Scientist: The target is a RiboL-PSP-HEPN domain-containing protein from Chloroflexota.

Target sequence: MSQVEIVRLEQRLNSLFKRVGELDADPELQAHWARYLCILVSGYLETAVREVYGGYAERTSSLRVARFVLQRLDGVQNANMERILQTAGAFDEQWRDQLKDITEGDLKDAVDSIVNNRNQIAHGRDTGISYSVVHDYYQRVTKVVRLLQEQCGPE

Starting minibinder: MSARKLAKALRELAKDYPDDELLEVAESFERLKEAASSGDDFSSALEEFMDALAKAYIKYRDKKKKGSKEFLELFFEFLDYVQFLLDLQKERRR

Modelled complex:
Amino acid sequence: MSQVEIVRLEQRLNSLFKRVGELDADPELQAHWARYLCILVSGYLETAVREVYGGYAERTSSLRVARFVLQRLDGVQNANMERILQTAGAFDEQWRDQLKDITEGDLKDAVDSIVNNRNQIAHGRDTGISYSVVHDYYQRVTKVVRLLQEQCGPE
Amino acid sequence: MSARKLAKALRELAKDYPDDELLEVAESFERLKEAASSGDDFSSALEEFMDALAKAYIKYRDKKKKGSKEFLELFFEFLDYVQFLLDLQKERRR
Repeated sequence: MSQVEIVRLEQRLNSLFKRVGELDADPELQAHWARYLCILVSGYLETAVREVYGGYAERTSSLRVARFVLQRLDGVQNANMERILQTAGAFDEQWRDQLKDITEGDLKDAVDSIVNNRNQIAHGRDTGISYSVVHDYYQRVTKVVRLLQEQCGPE
Repeated sequence: MSARKLAKALRELAKDYPDDELLEVAESFERLKEAASSGDDFSSALEEFMDALAKAYIKYRDKKKKGSKEFLELFFEFLDYVQFLLDLQKERRR
């Protein structure tokens, strides 16, 4: 259930990144699309957080408890690394500490940069972010999603 | 979902939840459909639609906002359709 939604989004994003990368003959257009890709990656991360932890709640708790957890997860926005760690910690402090140790450095930087650039775009700012940078951030973000999936266990 | 069905869904959403950002998504999509048929101004129309779509997404990604669920369902349908639009844009720039 939650794996299907994440896989579907990843397949769509992978295809879109490939096509935007093929716009290298028109770098102004490619940069324009790179800003949209940044917004999409931030949305993918928010969806992935909700689906991973929501799926965990559905597998491990009663229907009423799982519904409460899902309602709380619907309130998570701007899923930077701090928010992701807070979400994990609400389930288990050891989950938060393990994720913090693993993500410190490159993974945290990529997640936070995607969210920061998305926020600047929302305020009408030209971030100057390039396609290649957003593509690299996306690859790092997918690694974070895998870490969340591994910690919560298979469905 | 076809372009016609997507356009209808966008108009219905903007009607159910009156908001300038949703209206602009619907109107820019209609202009994009016309530009796709004529070939004139297709790249400009696509950029305008994607700008409108991105602004609406930023506003409606808040799950607590009225209309968020309905918009997000359409938004993810547009991800498949955007792939087709990108291929068409690339062909027309050659």

Colleague: Every structure, and every gain, loss or neutral effect, is a computational estimate rather than a measurement.

Scientist: Classify the effect of the binder mutations Y57F, L86D and Q89N on binding as increased, decreased or unchanged.

Colleague: Decreased, by prediction. Y57F removes a hydroxyl in helix 3, while in helix 4, L86D trades a hydrophobic side chain for a charge and Q89N shortens an amide. Neither design can be placed reliably on the target, so contacts cannot explain the drop. The start remains the parent sequence, on which the next variant is built.

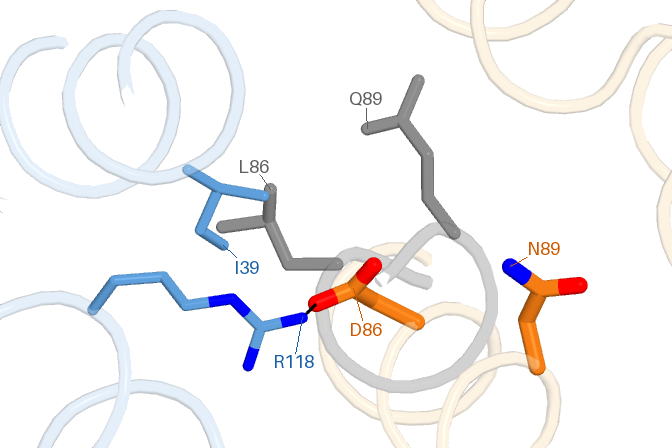
L86D and Q89N near target I39 and R118, with the old binder laid onto the new pose, old side chains in gray, new ones in orange and target residues in blue. In every panel, a dashed line is a polar contact in that particular model; the text follows the consensus of the predictions, so the two can differ.

Scientist: How would binding shift if the binder took on M50L?

Colleague: It is predicted to stay about the same. One hydrophobic side chain replaces another of similar size in helix 3, and the binder's placement is still uncertain. The parent sequence keeps M50.

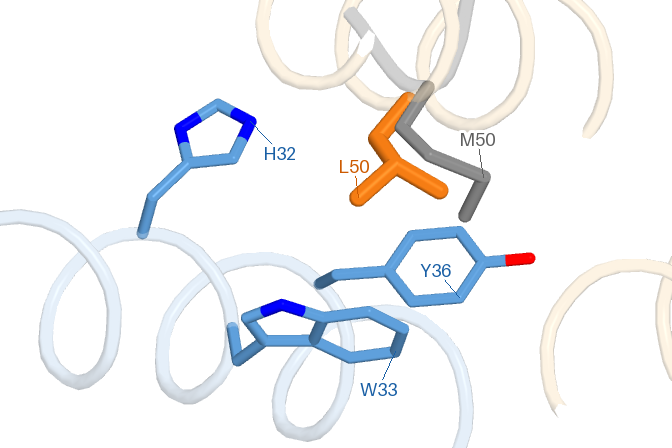
M50L with target H32, W33 and Y36.

Scientist: Can you tell me whether E47K, Q83A and Q89M together damage the interface?

Colleague: They are expected to benefit binding, and all three are carried forward. The binder now has a credible position on the target. K47 in helix 3 lies against target H32. In helix 4, A83 sits against target R19 and hydrogen-bonds to it through the backbone, while M89 meets target L29. A small alanine may let the arginine approach, and methionine suits a leucine neighbor, but no mutation can be credited alone.

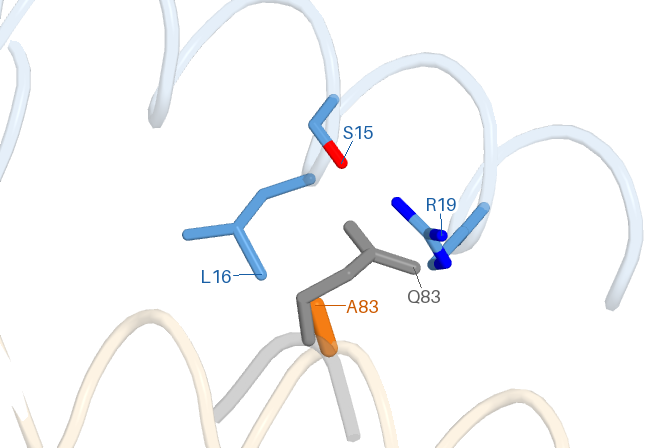
Q83A with target S15, L16 and R19.

Scientist: Classify the V82L variant as affinity-enhancing, affinity-reducing or neutral.

Colleague: Affinity-enhancing, as modelled, so it becomes the parent sequence. In helix 4, valine touches target W33, whereas leucine reaches both W33 and Y36. Elsewhere, binder M50 gains contact with target H32, binder D51 hydrogen-bonds to that histidine, and binder L86 meets target L23. The longer side chain probably fills the space beside the aromatic rings better and helps seat both helices.

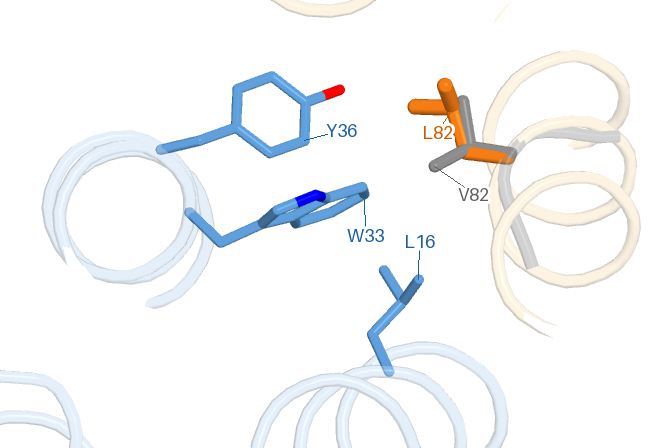
V82L with target L16, W33 and Y36.

Scientist: If the binder carried K63N, would its binding get stronger?

Colleague: Yes, predicted binding gets stronger, and N63 is kept. The lysine, in a loop, forms a salt bridge with target E5 and touches D74, but also lies near the target's positive R50. Asparagine makes no lasting target contact. Its neighbors gain, however: binder R61 hydrogen-bonds to target T47 and no longer crowds target R118, while binder D62 forms a salt bridge with R118 and a backbone hydrogen bond to target Q77. Relieving repulsion may let this region settle more favorably.

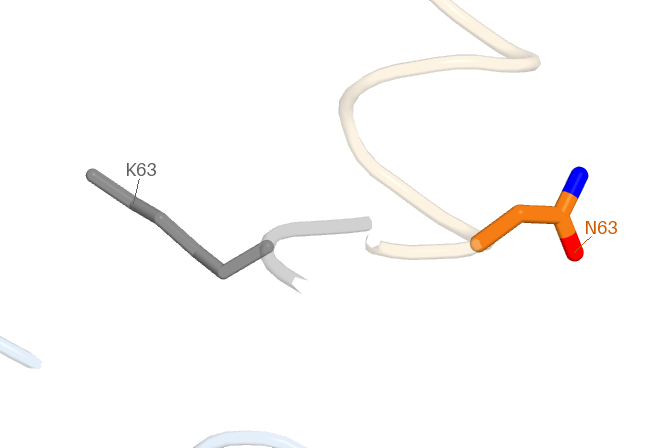
K63N, with the old binder laid onto the new pose and no target residue close enough to be drawn.

Scientist: Are K47W, F75Y and R93A likely to make the binder stickier?

Colleague: No, it is predicted to be far less sticky, and the variant is dropped. In the parent sequence, K47 pairs with target E28 and rests on H32, F75 in helix 4 contacts target L40, and the loop residue R93 grazes target A25 and D26. The variant has no dependable placement. Losing the salt bridge or pushing a hydroxyl against leucine could hurt, but these effects cannot be separated.

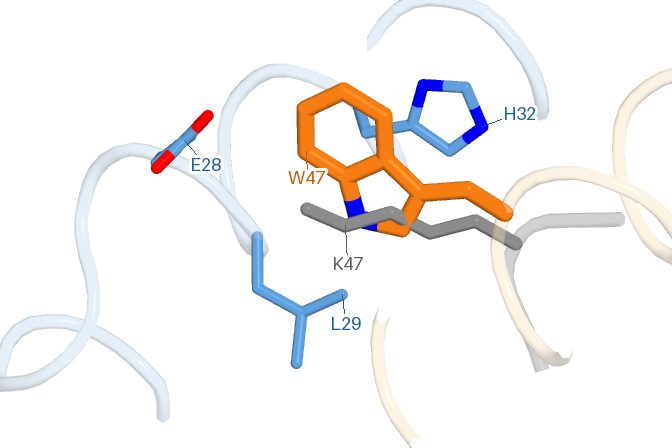
K47W with target E28, L29 and H32.

Scientist: Is binding increased, decreased or unchanged with D51M, F75V and F76L?

Colleague: Greatly decreased in the prediction, so the parent sequence stands. Position 51 in helix 3 gives up its hydrogen bond to target H32 and only brushes target I121. In helix 4, V75 no longer reaches target L40, and L76 keeps the phenylalanine's contact with target R12 but loses L9. The salt bridge from binder K64 to target D74 also goes. Thinner hydrophobic packing and lost polar contacts may both contribute.

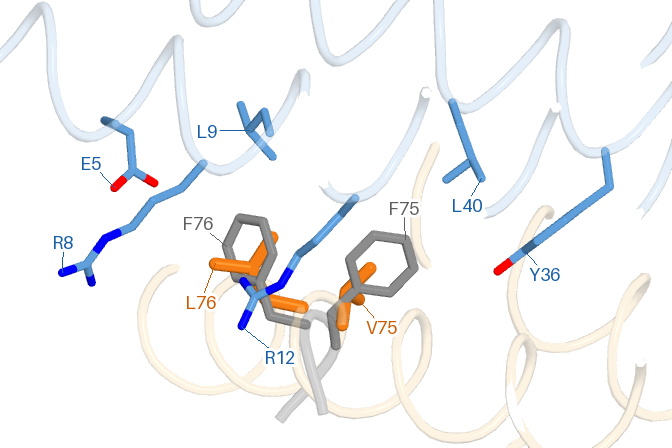
F76L and F75V with target E5, R8, L9, R12, Y36 and L40.

Scientist: How would binding shift with I58L?

Colleague: The computed binding hardly shifts. Isoleucine in helix 3 contacts target I39, and leucine adds target R118 and A122, while binder K64 loses its salt bridge to target D74. The gains and the loss may offset each other. The parent sequence is unchanged.

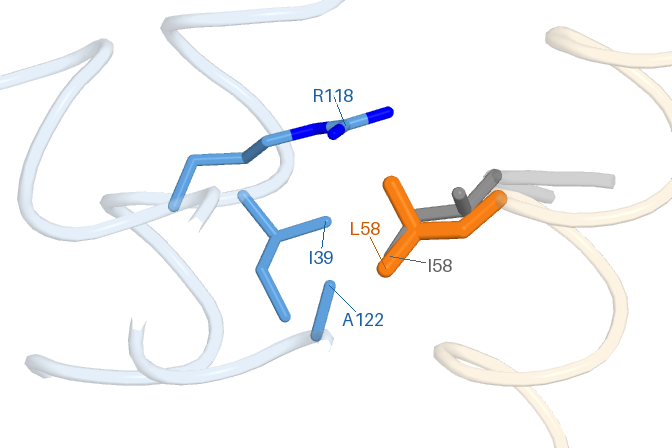
I58L with target I39, R118 and A122.

Scientist: Would R61D, D80Q and A83Q damage the interface?

Colleague: Yes, predicted binding suffers badly, and none is kept. In helix 3, position 61 loses its hydrogen bond to target T47, and although the aspartate pairs with target R118, it sits near the target's negative E46. In helix 4, D80Q reduces a salt bridge with target R12 to a glancing touch, and A83Q shifts contact from target R19 to L16. Binder R93 gains contact with target D26, while binder K64 loses its pairing with target D74. Poorer charge matching is a plausible cause, though the added bulk at 83 may matter too.

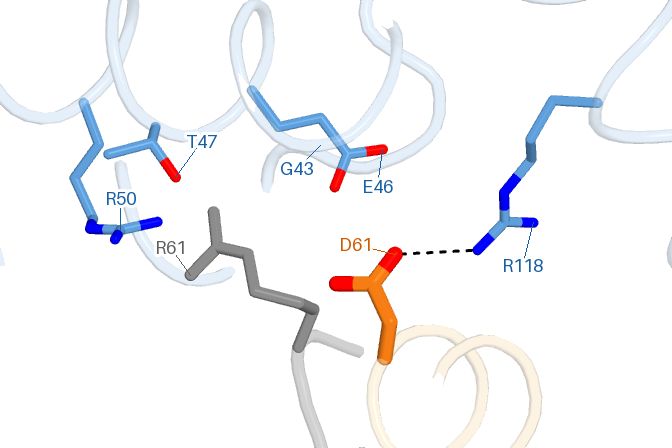
R61D with target G43, E46, T47, R50 and R118.

Scientist: Is the L82M variant affinity-enhancing, affinity-reducing or neutral?

Colleague: Affinity-reducing, by prediction, so L82 stays. Both side chains lie against target W33 and Y36, so the contacts alone don't explain it. Since leucine also outperforms valine, the site may favor a side chain with more reach than valine and less flexibility than methionine.

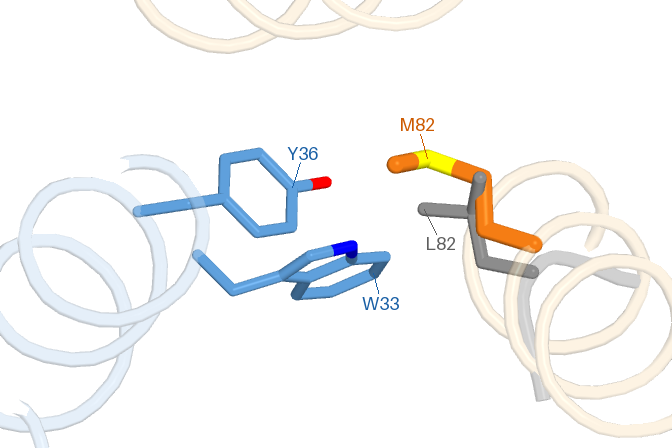
L82M with target W33 and Y36.

Scientist: If the binder carried K47D, L53E and Y57V, would it bind more strongly?

Colleague: No, it is expected to bind far more weakly, and the parent sequence is retained. All three lie in helix 3. Beforehand, K47 engages target E28 and H32, L53 skims target Y36, and Y57 covers target I39, L40 and G43. Afterward, the binder cannot be positioned with confidence. Aspartate might repel target E28, glutamate puts charge near an aromatic surface, and valine covers less than tyrosine, so any of them could contribute.

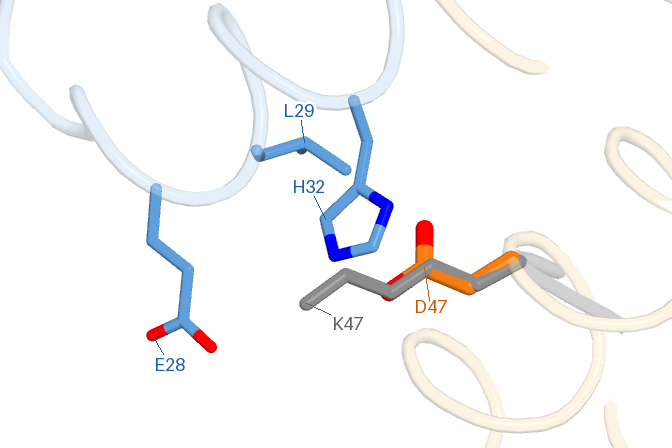
K47D with target E28, L29 and H32.

Scientist: Is M50W likely to make the binder stickier?

Colleague: No, it is modelled as much less sticky, so M50 stays. Methionine spans target H32, W33 and Y36. Tryptophan keeps W33 and Y36 but loses H32, and binder K64 loses its salt bridge to target D74. A large, rigid ring probably fits poorly among these aromatics. That agrees with the smaller leucine being neutral, although that comparison involves the uncertainly placed starting design.

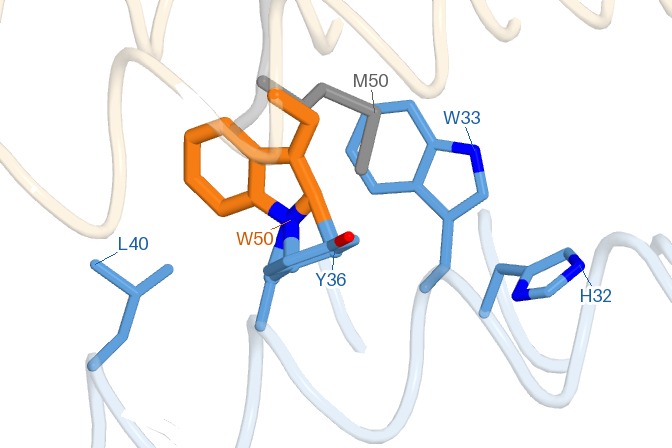
M50W with target H32, W33, Y36 and L40.

Scientist: Classify the effect of K47F, R61K and A83S on binding as increased, decreased or unchanged.

Colleague: Sharply decreased, as computed, and the variant is set aside. In the parent sequence, K47 contacts target E28 and H32, R61 hydrogen-bonds to target T47, and A83 nestles against target R19. The variant gives no trustworthy arrangement to compare. Every variant that replaces K47 loses its reliable placement, which suggests the lysine matters, but each carries other mutations too.

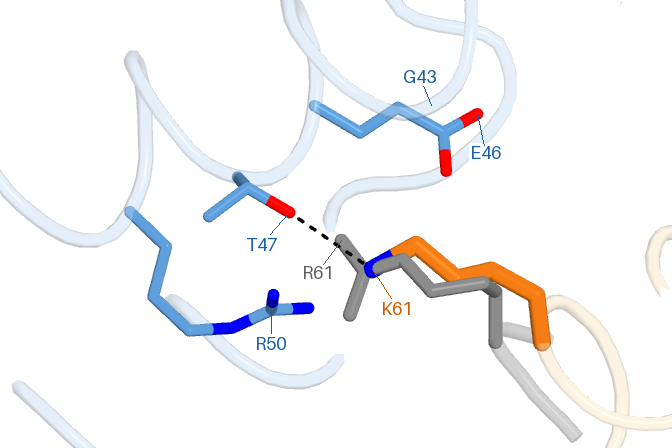
R61K with target G43, E46, T47 and R50.

Scientist: How would binding shift if the binder took on L79N?

Colleague: It is predicted to strengthen, and N79 joins the parent sequence. Leucine in helix 4 touches target Y36 and L40. Asparagine gives up L40 but stays against Y36 and hydrogen-bonds to it. Tyrosine offers a polar hydroxyl as well as a ring, which may explain why an amide suits this spot. The gain comes despite losing the salt bridge between binder K64 and target D74, so that pairing seems dispensable.

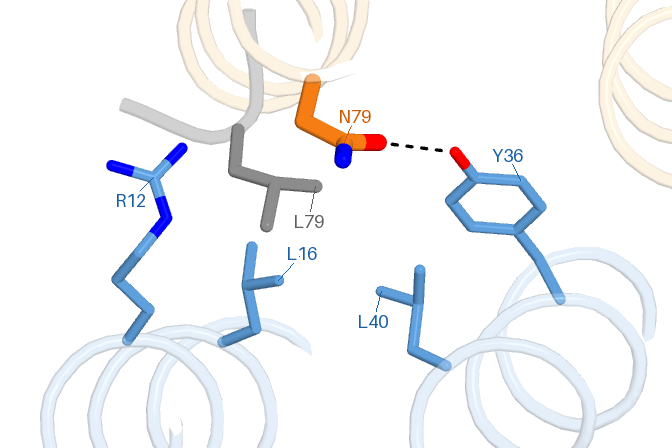
L79N with target R12, L16, Y36 and L40.

Scientist: Can you tell me whether K15R, I58L and F76N damage the interface?

Colleague: They improve predicted binding, and all three are kept. Binder position 15 in helix 1 has no stable target contact before or after. Isoleucine 58 already reaches target I39, R118 and A122 in this parent sequence, and leucine does the same. F76 rests on target R12, which N76 only grazes, and binder R93 loses a salt bridge to target D26. These contacts don't account for the gain.

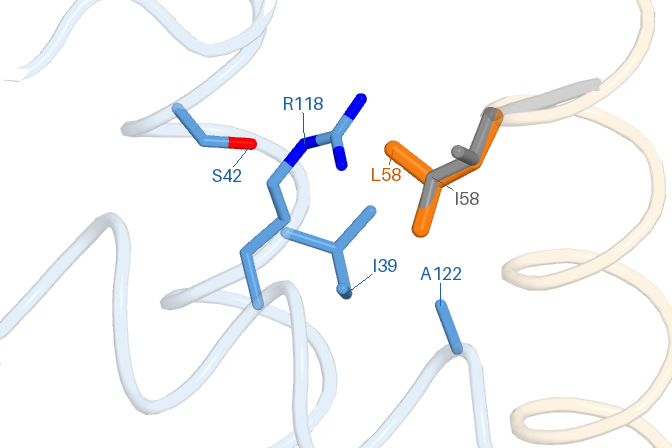
I58L with target I39, S42, R118 and A122.

Scientist: Which design is best overall?

Colleague: That last variant, which carries K15R, E47K, I58L, K63N, F76N, L79N, V82L, Q83A and Q89M. It is predicted to bind far better than the start, with a confidently modelled interface.

Final sequence: MSARKLAKALRELARDYPDDELLEVAESFERLKEAASSGDDFSSALKEFMDALAKAYLKYRDNKKKGSKEFLELFNEFNDYLAFLLDLMKERRR

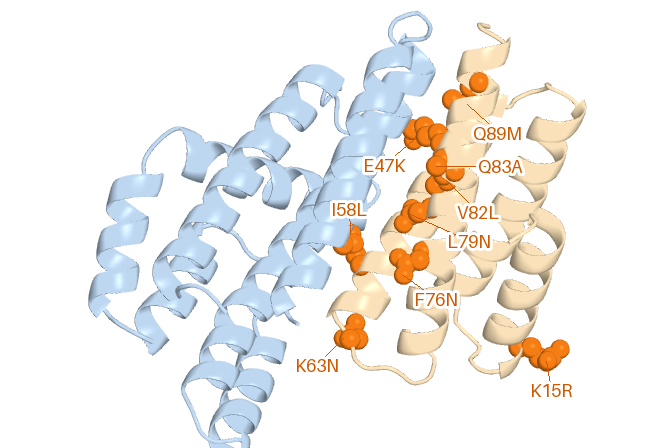
The final complex, with the target in pale blue, the binder in pale orange and side chains that differ from the start as orange spheres.

Scientist: What does this target want from a binder?

Colleague: The predictions favor helices 3 and 4 fitting closely around target H32, W33 and Y36. That means medium-sized hydrophobic side chains at binder M50 and L82, and a hydrogen-bonding amide at N79. Binder Y57, L58 and F75 extend the packing over the target's I39 and L40 patch, while binder L86 and M89 cover the area around target L23.

Around that core, they favor complementary charges. In the final model, binder D51 pairs with target R35, and likewise R61 with E46, D62 with R118, D80 with R12, D87 with R19 and K90 with E22. Lysine at binder position 47 and alanine at 83 also appear favorable, though neither is tested alone, and K47 ends up near the target's positive R35.

The clearest things to avoid in the binder are tryptophan at 50, lysine at 63, and valine or methionine at 82. Less certainly, since the evidence comes from combined mutations, the predictions discourage replacing K47, shrinking Y57 or F75, making position 61 acidic or neutralizing D80.